The target was a putative restriction endonuclease domain-containing protein from Dyadobacter.

Target sequence: MLGNAQTALQEWDLTQIINGKEITSPSPKIYHQKISRKLQRLLEQYVEKHDLGEIYNAPLDVILEENVNRLQPDLIFVSHANRDIIQDWLRGVPDLLVEIVSKSTFQLDTKEKKEIYEKYGVKEYWIVFPEFKKIEVYQLTKNGYILFNAATGTENLKSNMLAGLTFPASIIFE

Starting minibinder sequence: MTLEKFQDNFTDEEIDEILDVLYALADEDDDDDGEDSPMLRFLAKMDGFEMFRFAWQVLKELKQ

Backbone model:
């Protein structure tokens, strides 16, 4: 009985697999949802205007490695050159990922996921800190992630991959 | 040193304590005019590693 119920929940649940371990996170709060929607709109408008690829949002599985790393990042960019990973879920390494942090996911997003995304080759990783009203943008180099840009208040966020995309950090935090 | 590597120096329980402090500092009352608290403005000048390390230093002070 429990085995079947757990299998069904895992297949369509918010469960992630992080280095072989199942992780379940609380449902996001309204503030998280507001930030995610504003950021998704900014990304979609830019990506569509320049025909750069596809934007996806959670819940959606990103399968980096079967049964080892299956994640549900808040926002996902897949370039046209990388379109082969777009299948029933995303099966492969997306080009840019965004995580919007809560207290309960702080270590996950700033350590485990960051290390995983670095290891598998996600070229750009955004960490959004709602309570601190800041965004950090990490760029993958041959030596791992480096902090490419950090923005708060009226400072402009900039992306290395989406080179013309810029906006004041404050507009997504209300 | 990076935030992910710095976190390696702590158990999960210690990280939870540090995060309790960090998020409590961010949750200080705003000014009556709706502006961010002085503490939040101070934290805003820090990156994630600096914020985490600052919260750890505050936690150490609280435990003295």
């Amino acid at each position: 009985m429990l085995g079947n119920a757990q299998t069904a929940l895992q297949e369509w649940d918010l469960t992630q697999i992080i280095n072989g371990k199942e992780i379940t996170s609380p449902s996001p709060k309204i503030y998280h949802q507001k930030i995610s929607r504003k950021l998704q709109r900014l990304l979609e408008q830019y990506v569509e205007k320049h025909d750069l690829g596809e934007i996806y949002n959670a819940p959606l599985d990103v399968i980096l490695e079967e049964n080892v790393n299956r994640l549900q990042p808040d926002l996902i960019f897949v370039s046209h050159a990388n379109r082969d990973i777009i299948q029933d879920w995303l099966r492969g390494v997306p080009d840019l990922l965004v995580e919007i942090v809560s207290k309960s996911t702080f270590q996950l997003d700033t350590k485990e996921k960051k290390e995983i995304y670095e290891k598998y080759g996600v070229k750009e990783y955004w960490i959004v800190f709602p309570e601190f009203k800041k965004i950090e943008v990490y760029q993958l180099t041959k030596n791992g992630y480096i902090l490419f840009n950090a923005a708060t208040g009226t400072e402009n966020l900039k992306s290395n991959m989406l080179a013309g995309l810029t906006f004041p950090a404050s507009i997504i935090f209300e | 040193m990076t935030l992910e590597k710095f976190q390696d120096n702590f158990t999960d329980e210690e990280i939870d304590e540090i995060l309790d402090v960090l998020y409590a500092l961010a949750d200080e009352d705003d000014d009556d005019d709706g502006e961010d608290s002085p503490m939040l403005r101070f934290l805003a000048k820090m990156d994630g590693f600096e914020m985490f390390r600052f919260a750890w230093q505050v936690l150490k002070e609280l435990k003295q």

All structures and outcomes described here were computed, and none was measured.

## Step 1: A44->S

Binder residue A44, in helix 3, hydrogen-bonded through its backbone to target K134 and rested against target T152. With A44->S applied, contact with the target was predicted to persist essentially unchanged. Serine only grazed target F132, K134 and T152, so its hydroxyl apparently found no useful partner. The starting design remained the current lead.

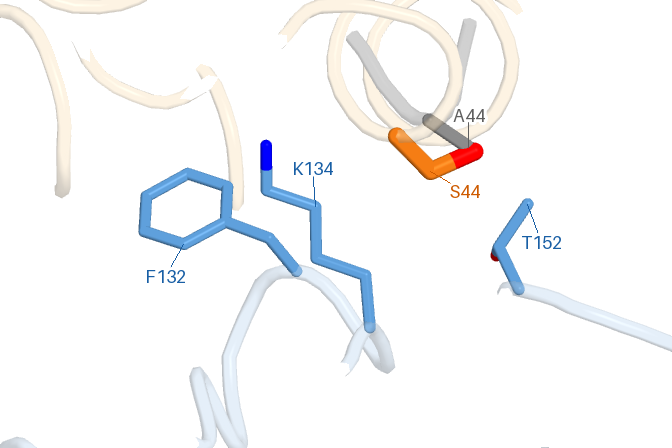
A44->S beside target F132, K134 and T152, with the old side chain gray, the new one orange and target residues blue. In every panel, a dashed line is a polar contact in that particular model; some don't hold up in repeat predictions, and the text doesn't count them.

## Step 2: D20->I

In binder helix 2, D20 formed a salt bridge with target K103. The modelled interface after D20->I was far less stable, and the mutation was dropped. The variant could not be placed reliably on the target, leaving its contacts unknown. Isoleucine cannot pair with a lysine's charge, which suggested that the bridge had helped to position the helix.

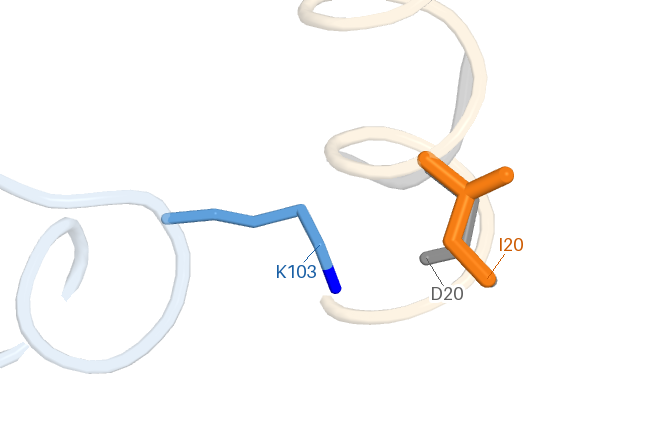
D20->I with target K103.

## Step 3: E4->Q, Q7->Y, G48->R

Binder E4 formed a salt bridge with target K114, Q7 hydrogen-bonded to target T110, and the G48 backbone bonded to target E136. For the variant carrying E4->Q, Q7->Y and G48->R, predicted affinity fell relative to the current lead.

R48 paired with target E136 and bonded to Y138, but also approached the like charge of K114. Meanwhile, binder helix 1 lost its salt bridges, its bond to target T110 and the packing of L3. Those losses may have outweighed the arginine's gains.

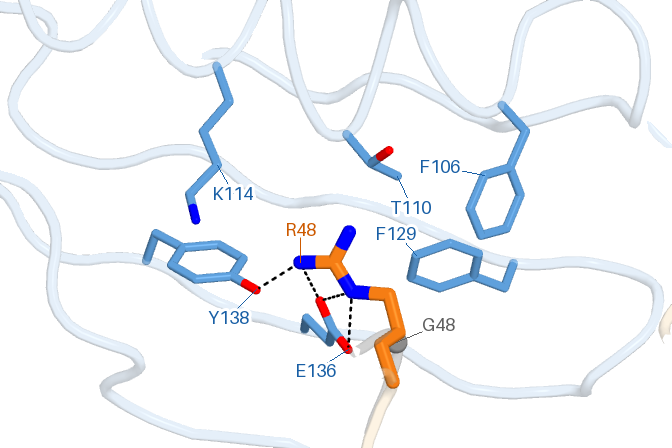
G48->R among target F106, T110, K114, F129, E136 and Y138.

## Step 4: E4->D

Besides pairing with target K114, binder E4 lay against target K111 and E115. When E4->D shortened it, binding was expected to stay about the same, and the lead kept its glutamate. Aspartate preserved the salt bridge and the K111 contact, although it sat near the negative E115. Either acid seemed able to serve here.

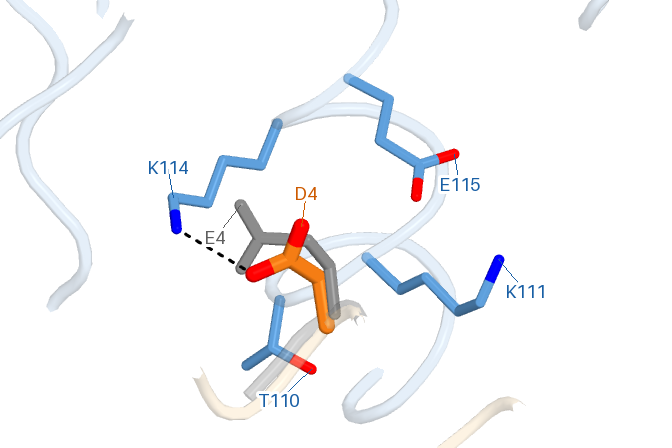
E4->D beside target T110, K111, K114 and E115.

## Step 5: D8->E

One helical turn along, binder D8 formed a salt bridge with target K111, close to the like charge of E115. The computed interface after D8->E was about as stable as before, and the mutation was not retained. Glutamate still touched target K111 but no longer bridged to it, suggesting that this particular charge pair contributed little.

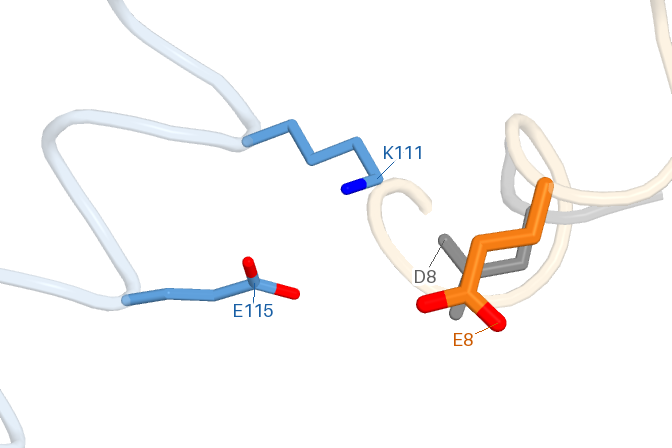
D8->E with target K111 and E115.

## Step 6: E4->D, D12->A, A26->G

Binder E4 paired with target K114, D12 brushed target Q107, and A26 rested on target F132. With E4->D, D12->A and A26->G combined, predicted affinity stayed roughly level, and the lead was unchanged. D4 kept the bridge and added a backbone hydrogen bond to target K111. A12 made no lasting contact, and G26 only skimmed target E131 and F132. The losses were probably minor or offset.

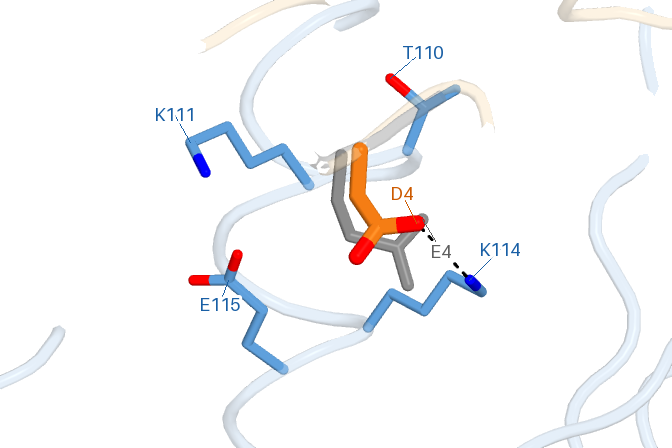
E4->D near target T110, K111, K114 and E115.

## Step 7: Q7->M, D29->P, D47->T

Binder Q7 hydrogen-bonded to target T110 and touched K111. In the binder's loops, D29 had no regular partner, while D47 grazed target E136 and L147. When Q7->M, D29->P and D47->T were applied, contact with the target was predicted to strengthen, and this variant became the current lead.

M7 lay against target F106, Q107 and K111, and binder D12 gained a hydrogen bond to Q107. P29 stayed off the interface and T47 at its fringe. Methionine's flexible, nonpolar chain suits an aromatic surface, and proline may have stiffened its loop, but their contributions could not be separated from that of T47 or from each other.

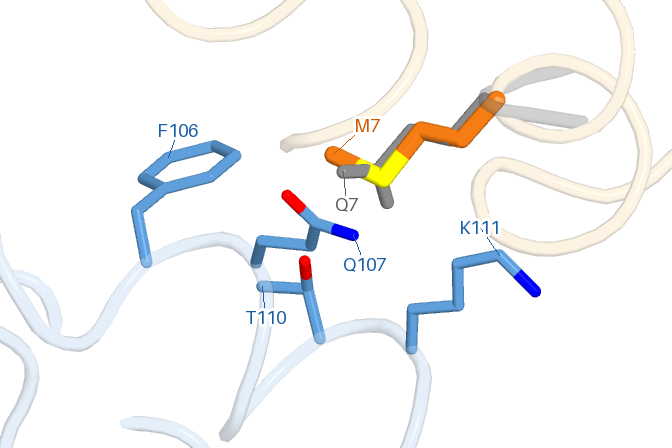
Q7->M among target F106, Q107, T110 and K111.

## Step 8: M7->R

The binder's new M7 touched target F106, Q107 and K111. After M7->R, the modelled interface was much less stable. Arginine hydrogen-bonded to target Q107 and T110 but left F106, and binder L3 lost its hold on F106 and T110. Added polar bonds apparently could not repay the lost nonpolar packing, and a positive charge beside target K111 may have added to the cost.

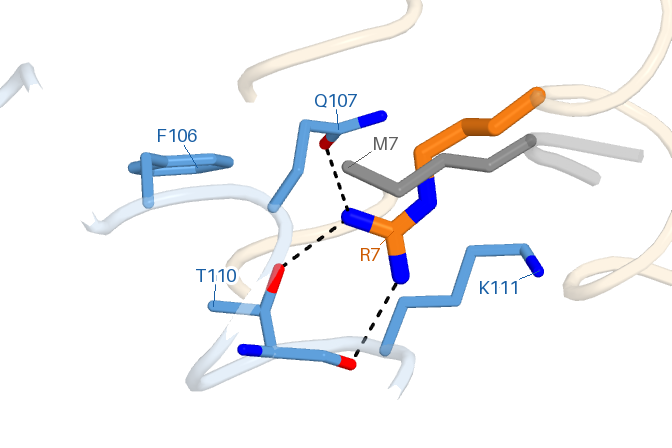
M7->R among target F106, Q107, T110 and K111.

## Step 9: I15->T, L22->P, D36->I

Binder I15 leaned on target Q107, L22 spanned target F106 and F132, and D36 formed a salt bridge with target K133. For the variant with I15->T, L22->P and D36->I, computed affinity fell far below that of the current lead.

T15 hydrogen-bonded to target Q107, but P22 reached only F132 and I36 disengaged. Proline lacks the amide hydrogen that a helix needs, so distortion of helix 2 was a plausible cause, alongside the lost bridge.

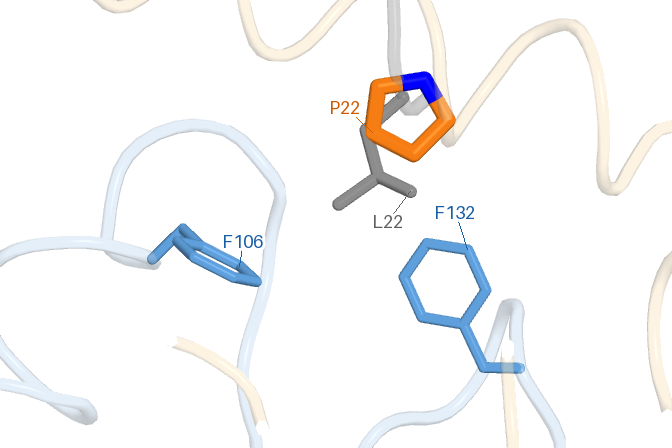
L22->P with target F106 and F132.

## Step 10: E4->Q, L19->D, A44->S

Binder E4 paired with target K114, L19 covered target F106, and A44 lightly met target F132, K134 and T152. With E4->Q, L19->D and A44->S, binding was expected to weaken greatly.

Q4 traded its salt bridge for a hydrogen bond to target E115. D19 bonded to target Q107, and F106 lost contact with binder positions 3, 7 and 19. Since A44->S alone had been neutral, the other two mutations were the likelier causes.

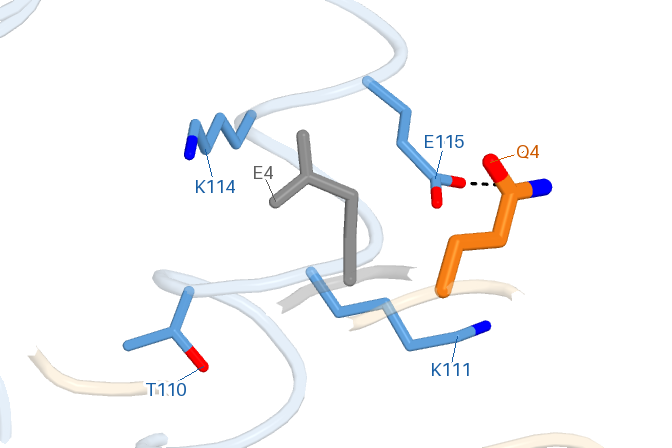
E4->Q beside target T110, K111, K114 and E115.

## Step 11: K5->E, P29->D, T47->N

Binder K5 and P29 had no persistent target contacts, and T47 only brushed target K134, E136 and L147. The predicted interface after K5->E, P29->D and T47->N was far less stable. E5 and D29 remained unengaged and N47 marginal, while binder M7 slipped from target F106. These contacts hardly explained so large a drop, which may have reflected a change in the binder's own shape.

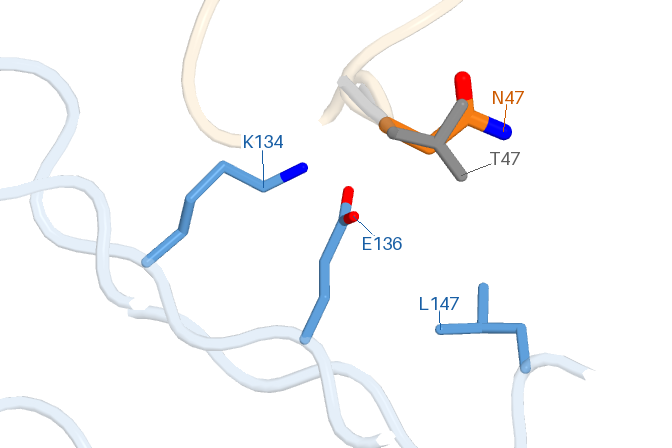
T47->N near target K134, E136 and L147.

## Step 12: I15->T, Y23->W, G48->R

Binder I15 touched target Q107, Y23 nestled among target K103, F106, E131 and F132, and the G48 backbone bonded to target E136. For the combination of I15->T, Y23->W and G48->R, predicted affinity fell steeply.

T15 nearly lost its partner, whereas W23 kept the tyrosine's partners and added target S102. R48 again bridged to target E136 near K114, and again binder helix 1 shed contacts. The recurrence hinted that arginine crowded that helix, although it was never tested alone.

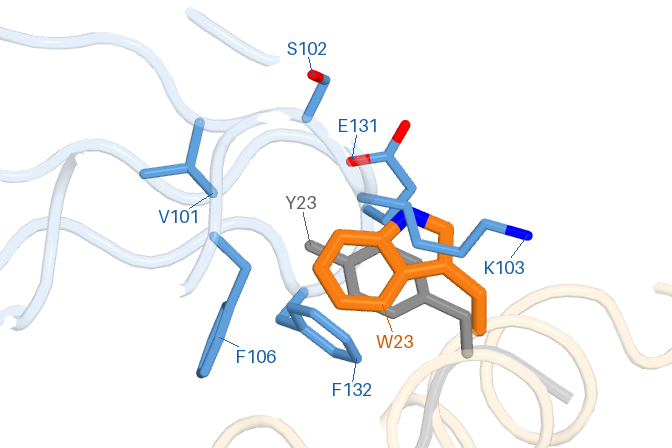
Y23->W among target V101, S102, K103, F106, E131 and F132.

## Step 13: T47->V

Binder T47, just before helix 4, made only glancing contact with target K134, E136 and L147. When T47->V was applied, binding was predicted to weaken sharply. No dependable bound arrangement emerged, so contacts offered no explanation. Valine replaces threonine's hydroxyl with a methyl group, perhaps removing a cap on the start of the helix. Aspartate and asparagine can also cap helices, so on this reading the drop in step 11 had another cause.

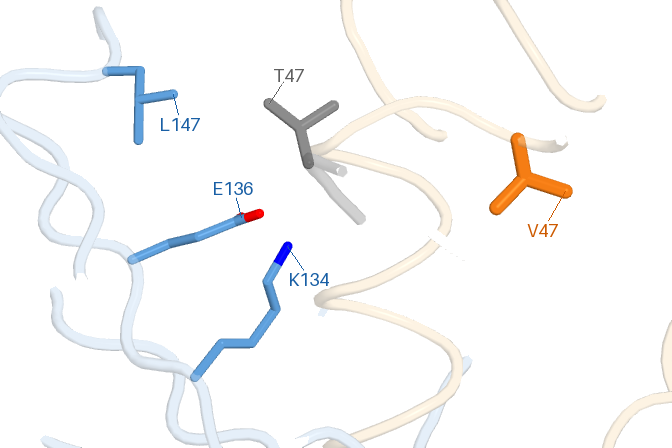
T47->V, overlaid on the earlier design's pose, with target K134, E136 and L147.

## Step 14: G48->S

Binder G48 opened helix 4 and engaged target E136 through its backbone alone. The modelled interface after G48->S was more stable, and the variant became the current lead. Serine kept the backbone bond, added a side-chain hydrogen bond to target E136 and settled against F129. It seemed large enough to reach both, yet small enough to leave helix 1 undisturbed.

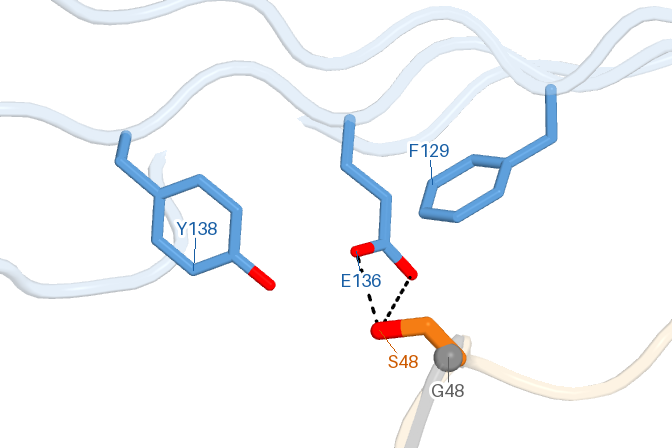
G48->S with target F129, E136 and Y138.

## Step 15: D8->Q, A26->V, M51->V

Binder D8 paired with target K111, A26 touched target F132, and M51 lay across target F132 and K134. For the variant with D8->Q, A26->V and M51->V, computed affinity fell far below that of the new lead.

Q8 lost the bridge, and V51 retained only F132. V26 reached target E131 as well as F132, but binder Y23 lost F132 and M7 lost target F106. Branched valines, which suit helices less well, may have upset the packing around these rings.

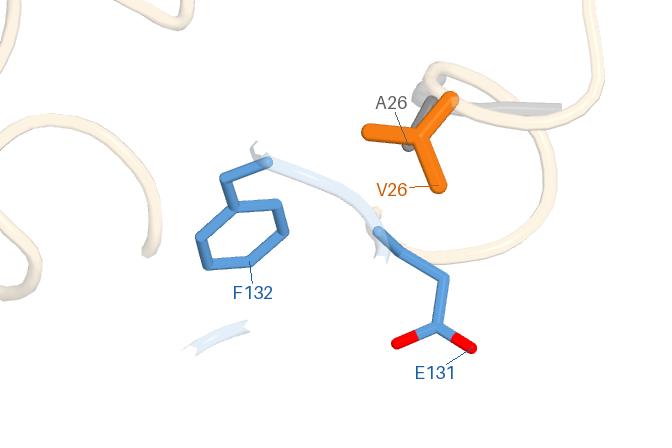
A26->V beside target E131 and F132.

## Step 16: P38->A

P38, in binder helix 3, made no sustained contact with the target. With P38->A, binding was expected to remain much as it was, and proline was kept. Alanine likewise stayed clear of the target, and the helix apparently accepted either residue.

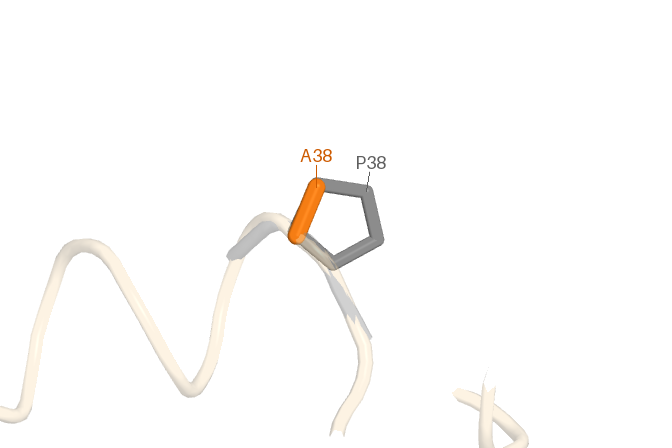
P38->A, with no target residue near enough to be drawn.

## Step 17: M7->Y, S48->H, M51->W

Binder M7 touched target F106, Q107 and K111, S48 engaged target F129 and E136, and M51 met target F132 and K134. After M7->Y, S48->H and M51->W, the computed interface was less stable.

H48 hydrogen-bonded to target E136 and Y138, and W51 extended to target F106 and F129. Y7 bonded to target T110 but left F106, while binder L3 lost both. Three bulkier side chains may have won local contacts at the expense of seating helix 1.

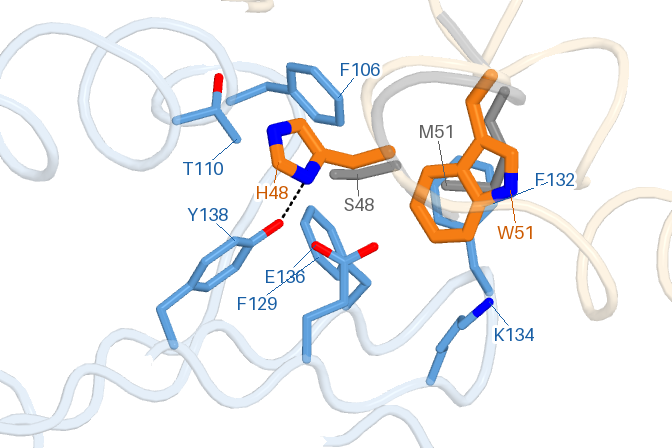
S48->H and M51->W among target F106, T110, F129, F132, K134, E136 and Y138.

## Step 18: D12->N, D36->F, S48->R

Binder D12 hydrogen-bonded to target Q107, D36 paired with target K133, and S48 bonded to target E136. With D12->N, D36->F and S48->R together, predicted affinity fell heavily.

N12 lost its hydrogen bond, and F36 touched the lysine without pairing with its charge. R48 once more bridged to target E136 close to K114, while binder L3 came away from the target. Both the lost polar bonds and crowding by arginine could have contributed.

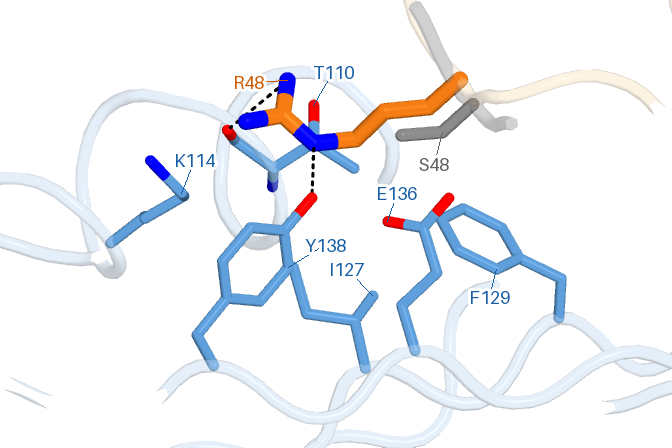
S48->R among target T110, K114, I127, F129, E136 and Y138.

## Step 19: L3->K, L43->Y, M46->R

Binder L3 rested on target F106 and T110, L43 touched target F132, and the M46 backbone bonded to target K134. When L3->K, L43->Y and M46->R were applied, contact with the target was predicted to weaken greatly.

Y43 still met F132, and both it and R46 made backbone bonds to target K134. K3, however, found no stable partner, and binder D12 lost its bond to target Q107. Replacing the nonpolar L3 with a charged residue was a plausible, though unisolated, cause.

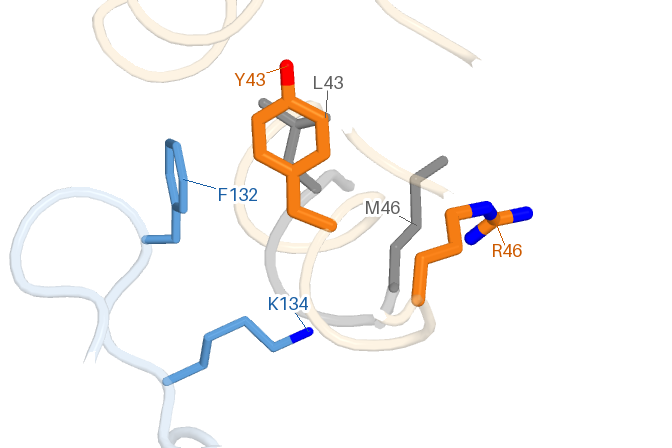
L43->Y and M46->R with target F132 and K134.

## The resulting design

The best design was the lead from step 14, carrying Q7->M, D29->P, D47->T and G48->S. Its interface was modelled with confidence, and its predicted binding was far better than that of the starting design.

Final sequence: MTLEKFMDNFTDEEIDEILDVLYALADEPDDDDGEDSPMLRFLAKMTSFEMFRFAWQVLKELKQ

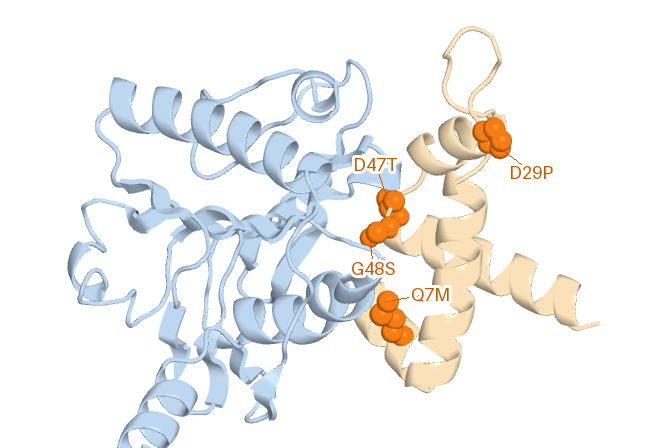
The final complex, with the target pale blue, the binder pale orange and side chains that differ from the start as orange spheres.

## What the predictions favored

The predictions favored nonpolar cover for target F106 and F132. Binder L3, M7 and L19 met the first ring, A26, L40, L43 and M51 met the second, and L22 and Y23 spanned both. Around them, binder acids answered target lysines: D20 with K103, E4 with K114, D36 with K133 and, seemingly less critically, D8 with K111. The backbones of binder residues 44 and 46 bonded to target K134. Single mutations supported aspartate at binder position 20, methionine over arginine at 7, threonine over valine at 47, and a small hydrogen-bond donor, serine, at 48 facing target E136.

The predictions disfavored charged residues at binder positions 3, 7 and 19, nonpolar replacements for D20 or D36, proline at 22 and bulky side chains at 48, although much of that evidence came from combined mutations. Variants that pulled helix 1 away from target F106 and T110 consistently fared worse, whatever contacts they gained elsewhere.